Student: The target is a NUDIX domain-containing protein from Rhizobium leguminosarum, with this sequence: MITVHKSSQPIVGAGVVVLDQRKRLLLVREAKPMAQGLWNIPSGRVEEGETAREAAIRELREEAGIASDLDGYLRAYRGKIGEGLTVVRHVWYLWLKVDVLPAPVNRIEIDECAFVDLRTVLHMAETGSLRFPHIKLAYLKVMEKLGGFHQS

The starting minibinder is: SVRDEIREKARNFIASVRRSFRAAGVDVDPFMDAVDAEIERQVDAVRDDESFDDAVSRVQDRAFELLQDLIEASQ

Here is the predicted structure of the unmutated complex.
Amino acid sequence: MITVHKSSQPIVGAGVVVLDQRKRLLLVREAKPMAQGLWNIPSGRVEEGETAREAAIRELREEAGIASDLDGYLRAYRGKIGEGLTVVRHVWYLWLKVDVLPAPVNRIEIDECAFVDLRTVLHMAETGSLRFPHIKLAYLKVMEKLGGFHQS
Amino acid sequence: SVRDEIREKARNFIASVRRSFRAAGVDVDPFMDAVDAEIERQVDAVRDDESFDDAVSRVQDRAFELLQDLIEASQ
């Protein structure tokens, strides 16, 4: 009983890659001590009574103040928390067709939101400013899906 | 045996992944035979100098990434 409860169930998370009209990535800055100052996509744990897609929509509203449906499913990413704990993070994408000004609903867990261009996201990944390595990978995958890069 | 324990942990992980994909609206059932076969291959490849935790993690990671590859190829 206790062993099945602890060992067989990965933590399930949900998040969303949001691009603005310039294909800049929406990032939110973590304010809680464990991750303070690190940037993430809008995301969080799937709660009882909701689907992972519903969790992604809820987290987008809570962390960035954006009320929207999502364009599609991207993929899942596997990660680890401590020894023996696995996380599966399901990621959707959304390409905004109008400009929005993001802001967290409250500033306890997230203290800043911004749309960040590709060059800066790549720099943030290299300098350790992104909370997880999958953030860059998910961004690049959405960029590829939406017609790729047209840079010299 | 050690291999049996690694196999069990990998299969339990994949069962949980399957449920989470179902909850996310993604049907992964067509890929489960291939994923199960990859788990067996990786369990058979466990080395004597590989720790239990490292072996479990490697088998889980290979199974998960194969699943993602198959999903993407099907789209």

Tutor: Every structure and binding outcome we discuss comes from a computational prediction, not a measurement.

Student: What happens with tyrosine in place of the binder's Glu72?

Tutor: Glu72, in helix 3, forms a salt bridge with the target's Lys141. The substitution leaves predicted binding about the same, so the starting design remains the current lead. Tyrosine rests against Lys141 and hydrogen bonds to the target's Glu144, while binder Ile71 picks up target Tyr73. These contacts may offset the lost charge pair.

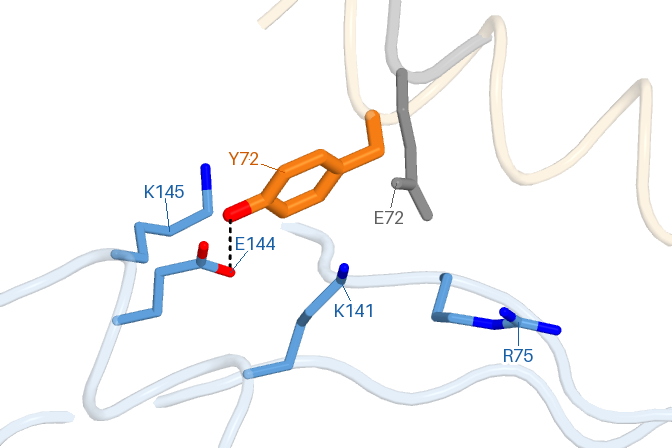
Tyrosine (orange) in place of binder Glu72 (gray), with the target's Arg75, Lys141, Glu144 and Lys145 in blue. In every panel, a dashed line is a polar contact in that particular model; the text counts only contacts that most of the models share.

Student: And valine in place of the binder's Phe64?

Tutor: Phe64 extends from helix 3 onto a target strand, covering Ala76, Tyr77 and Arg78. Valine is expected to reduce affinity sharply. The binder has no reliable docked position, so there are no new contacts to describe. Valine is probably too short to cover the same surface.

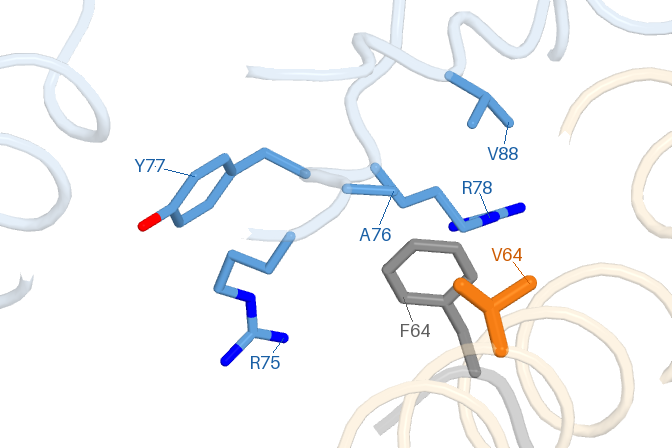
Valine in place of binder Phe64, shown with target residues Arg75 to Arg78 and Val88.

Student: What about tyrosine in place of the binder's Gln68?

Tutor: Gln68, one helical turn along from Phe64, lies against the target's Arg75. This variant is a much poorer predicted binder, and its placement is uncertain. A rigid ring may not fit where the slimmer, flexible glutamine does.

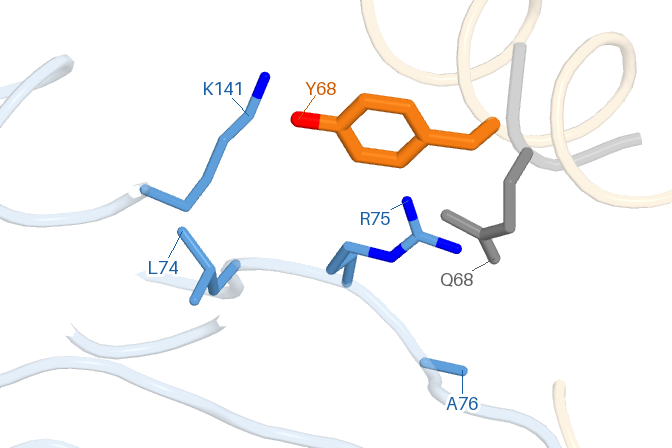
Tyrosine in place of binder Gln68, with the target's Leu74, Arg75, Ala76 and Lys141.

Student: Suppose the binder has tyrosine in place of Phe64.

Tutor: That adds only a hydroxyl to the ring lying on the target's Ala76, Tyr77 and Arg78. It is predicted to impair binding severely, with no dependable arrangement of the two proteins. Perhaps the hydroxyl lacks room, or would be buried without a hydrogen-bond partner.

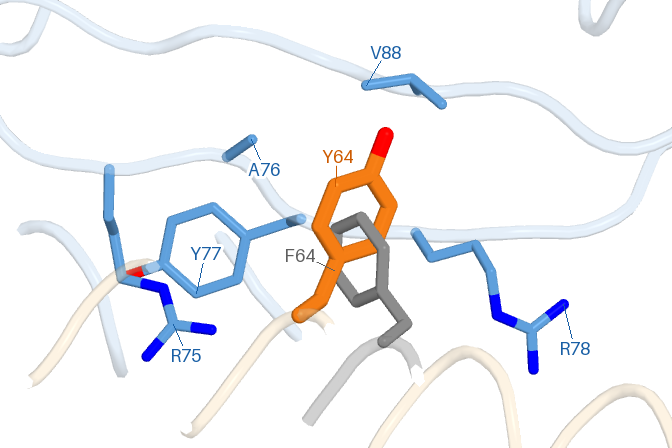
Tyrosine in place of binder Phe64, beside target residues Arg75 to Arg78 and Val88.

Student: How does isoleucine in place of the binder's Phe64 fare?

Tutor: Here a branched, nonpolar side chain replaces the ring on that same target strand. The variant comes out far behind in the prediction, without a convincing bound structure. Hydrophobicity alone seems insufficient, and the flat shape and reach of phenylalanine probably matter.

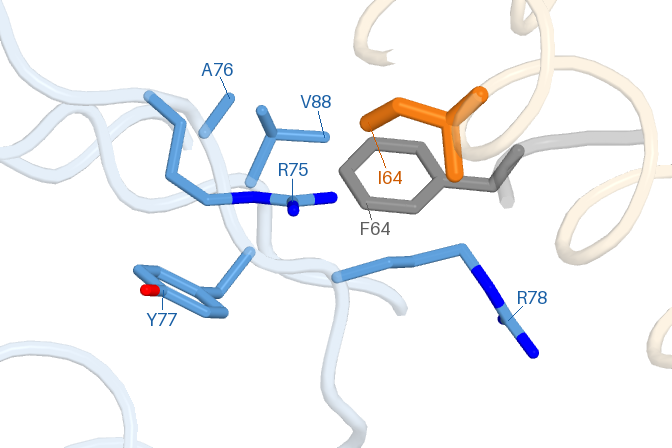
Isoleucine in place of binder Phe64, with the target's Arg75 to Arg78 and Val88.

Student: What does histidine in place of the binder's Asn12 do?

Tutor: Asn12, in helix 1, has no consistent contact with the target. Predicted affinity is essentially unchanged, and the substitution is not kept. Histidine only grazes the target's Ser8, which suggests this position is too peripheral to contribute much.

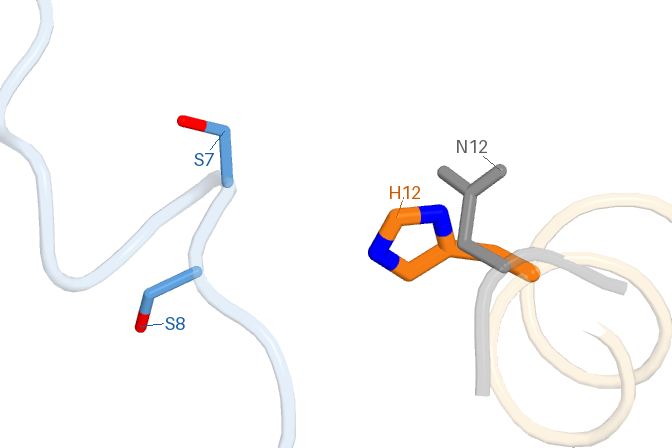
Histidine in place of binder Asn12, shown with the target's Ser7 and Ser8.

Student: And aspartate in place of the binder's Phe64?

Tutor: This puts a negative charge where the ring meets the target's Ala76, Tyr77 and Arg78. It is predicted to diminish binding greatly, and the docking is unresolved. Despite the positive Arg78 nearby, a short, charged group presumably cannot replace the ring's packing and is costly to bury.

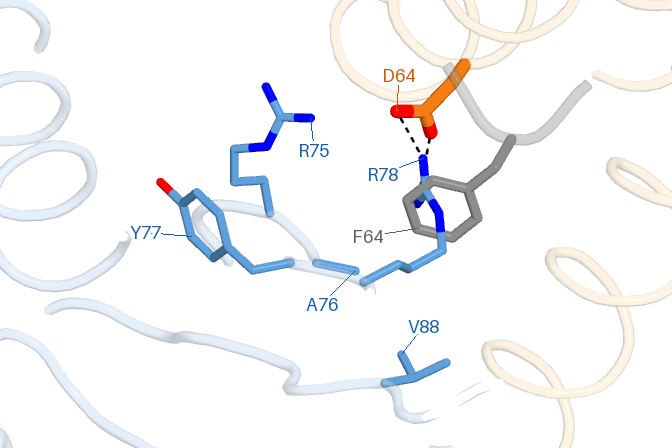
Aspartate in place of binder Phe64, alongside target residues Arg75 to Arg78 and Val88.

Student: What about phenylalanine in place of the binder's Ser20?

Tutor: Ser20, in helix 1, sits against the target's Val12 and His90 and hydrogen bonds to that histidine. The variant is a far poorer predicted binder, with no trustworthy placement. Phenylalanine cannot make the same hydrogen bond, and it probably crowds a spot where the helix runs close to the target.

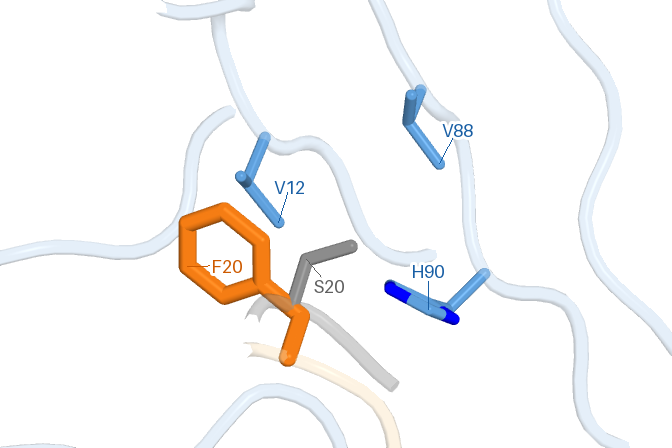
Phenylalanine in place of binder Ser20, with the target's Val12, Val88 and His90.

Student: How about asparagine in place of the binder's Asp61?

Tutor: Asp61, in helix 3, makes a salt bridge with the target's Arg78. The substitution is expected to enhance affinity, and this variant becomes the current lead. Asparagine only brushes Arg78, so the contacts do not explain the gain. A salt bridge in a model is not necessarily worth preserving.

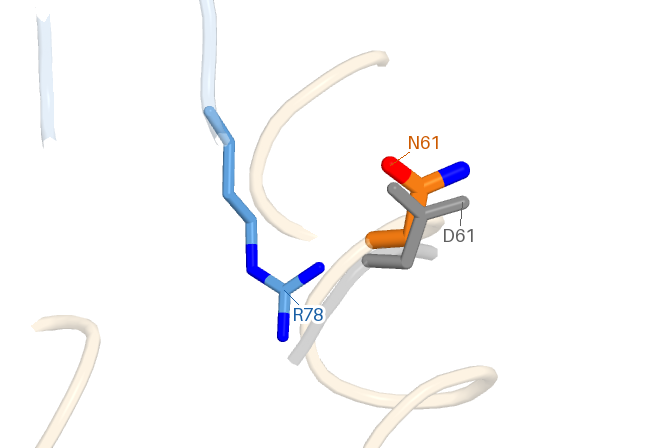
Asparagine in place of binder Asp61, shown with the target's Arg78.

Student: With Asn61 kept, what does glutamine in place of the binder's Phe21 do?

Tutor: Phe21, in helix 1, packs against the target's Tyr73, Ala76 and His90. Glutamine is predicted to improve binding, so it joins Asn61 in the current lead. It keeps contact with His90 and hydrogen bonds to Tyr73. Elsewhere, binder Glu72 gains a salt bridge to target Arg75 and packs against both Arg75 and Lys141, while binder Ala24 loses touch with His90. An amide may suit these partly polar neighbors, and a small shift of the binder could also contribute.

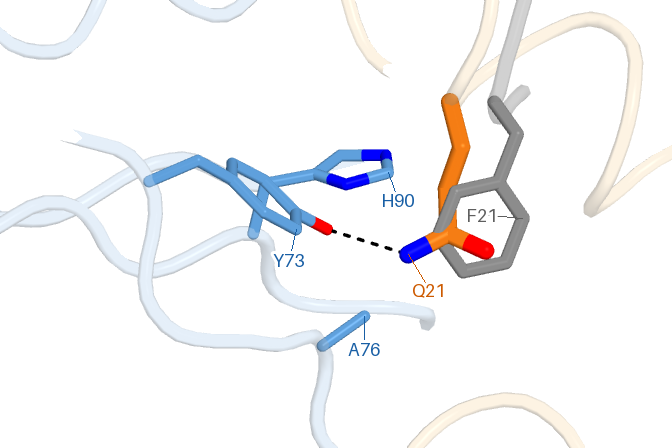
Glutamine in place of binder Phe21, with the target's Tyr73, Ala76 and His90.

Student: What happens with tryptophan in place of the binder's Glu65?

Tutor: Glu65, in helix 3, forms a salt bridge with the target's Arg75. This variant falls far behind the current lead in the prediction, and no clear binding position emerges. Losing the charge pair is a likely cause, possibly compounded by tryptophan's bulk.

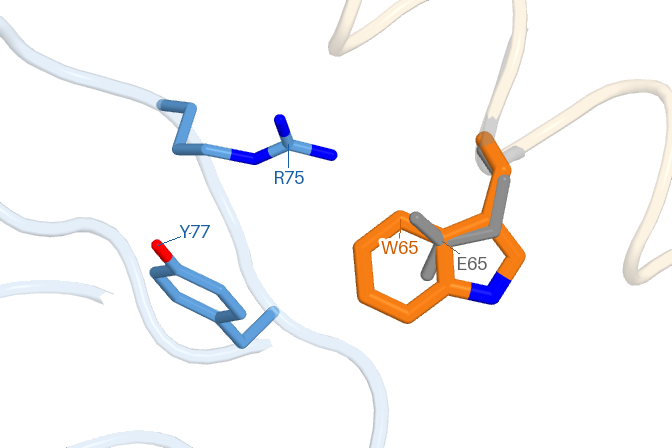
Tryptophan in place of binder Glu65, beside the target's Arg75 and Tyr77.

Student: And aspartate in place of the binder's Ser57?

Tutor: In the current lead, Ser57 of helix 3 makes only glancing contact with the target's Arg78 and Lys80. Aspartate is predicted to boost binding and is carried forward with Asn61 and Gln21. It forms salt bridges with both of those target residues, which probably explains the gain. Arg78 thus has an acidic partner again, one turn away from position 61 and also within reach of Lys80.

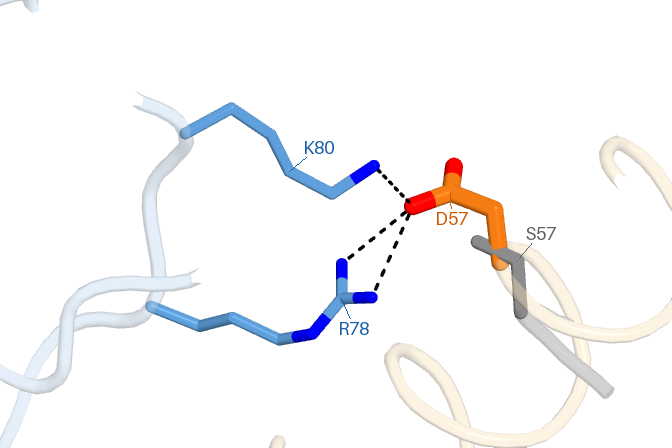
Aspartate in place of binder Ser57, with the target's Arg78 and Lys80.

Student: What about arginine in place of the binder's Gln75?

Tutor: Gln75, the binder's C-terminal residue, hydrogen bonds to the backbone of the target's Leu74. Arginine is expected to reduce affinity, so glutamine stays. The new side chain loses that bond and just skims the target's Tyr73. The missing bond may account for the decline, and added positive charge may be unwelcome near the target's basic residues.

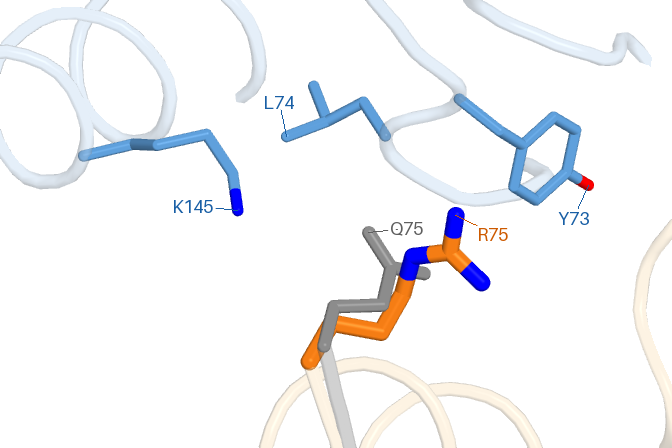
Arginine in place of binder Gln75, shown with the target's Tyr73, Leu74 and Lys145.

Student: How does lysine in place of the binder's Glu65 fare?

Tutor: That reverses the charge of a residue paired with the target's Arg75. The result is a much poorer predicted binder than the current lead. Lysine finds no lasting target contact, and although binder Asp69 now pairs with Arg75, this apparently does not compensate. Repulsion likely adds to the cost of the lost salt bridge.

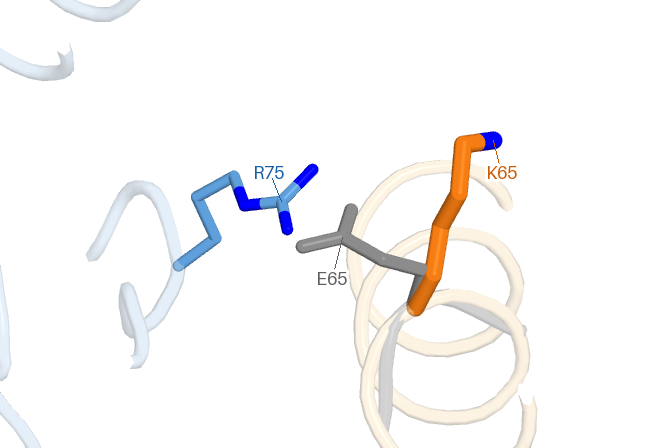
Lysine in place of binder Glu65, with the target's Arg75.

Student: What does tyrosine in place of the binder's Phe13 do?

Tutor: In the current lead, Phe13 of helix 1 nestles among the target's Pro10, Arg78, Thr86 and Val88. The variant comes out about level in the prediction, and phenylalanine is retained. Tyrosine packs against Arg78 and hydrogen bonds to it but loses the other contacts, while binder Ala24 regains target His90. The gains and losses seem to cancel.

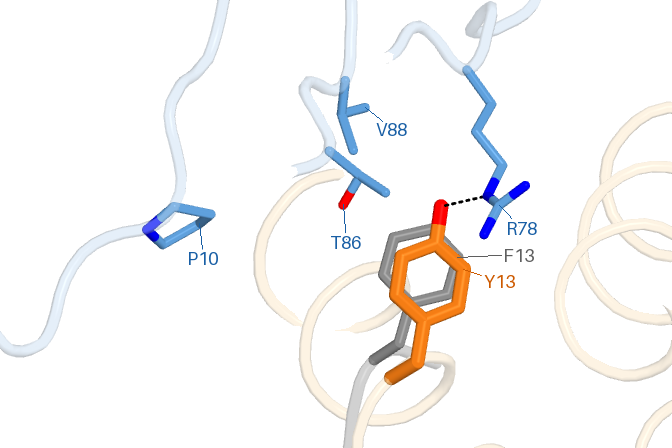
Tyrosine in place of binder Phe13, among the target's Pro10, Arg78, Thr86 and Val88.

Student: And leucine in place of the binder's Glu65?

Tutor: This puts a neutral, nonpolar side chain where glutamate pairs with the target's Arg75. It is predicted to impair binding, though less severely than tryptophan or lysine, and is not kept. Leucine makes only faint contact with Arg75. All three replacements remove the negative charge, and leucine may cost least because it brings neither a large ring nor repulsion.

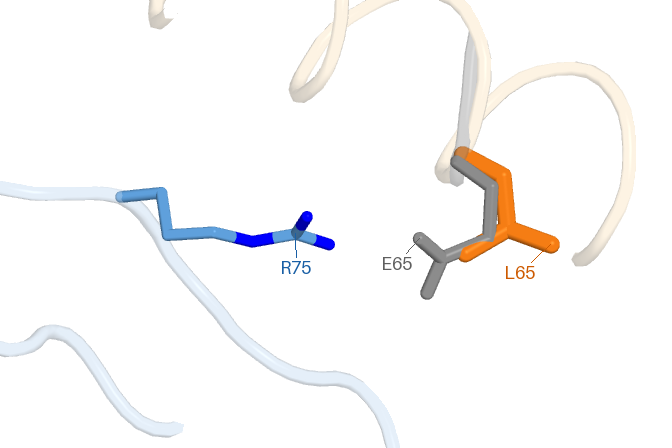
Leucine in place of binder Glu65, shown with the target's Arg75.

Student: Which design is best overall?

Tutor: The one combining glutamine in place of Phe21, aspartate in place of Ser57 and asparagine in place of Asp61. It is a far better predicted binder than the starting design, and its interface is modelled with confidence. Its sequence is: SVRDEIREKARNFIASVRRSQRAAGVDVDPFMDAVDAEIERQVDAVRDDESFDDAVDRVQNRAFELLQDLIEASQ

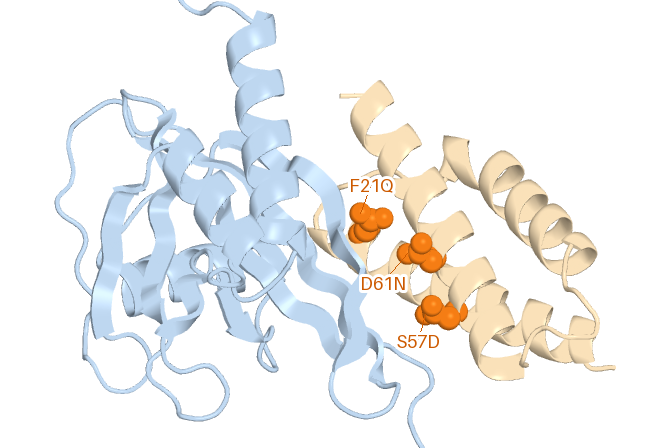
The whole final complex, with the target in pale blue, the binder in pale orange and the side chains that differ from the start as orange spheres.

Student: So what does this target want from a binder?

Tutor: The predictions favor two helices lying across the target's strands, with closely fitted packing flanked by acidic side chains. Binder position 64 calls for phenylalanine, covering the target's Ala76, Tyr77, Arg78 and Val88. Position 13 accepts either phenylalanine or tyrosine beside target Arg78.

The favored acids are binder Asp57, reaching the target's Arg78 and Lys80, and binder Glu65, paired with target Arg75. Placement matters, since neutral asparagine is preferred at binder position 61, and binder Glu72 can give way to tyrosine in the starting design with little predicted change.

Polar side chains complete the fit: binder Ser20 hydrogen bonds to target His90, Gln21 to target Tyr73, and Gln68 and Gln75 to the target backbone at Ala76 and Leu74, respectively. In the binder, the predictions argue against aromatic rings at 20, 65 and 68, positive charges at 65 and 75, removing the acid at 65, and replacing Phe64, even with something as similar as tyrosine.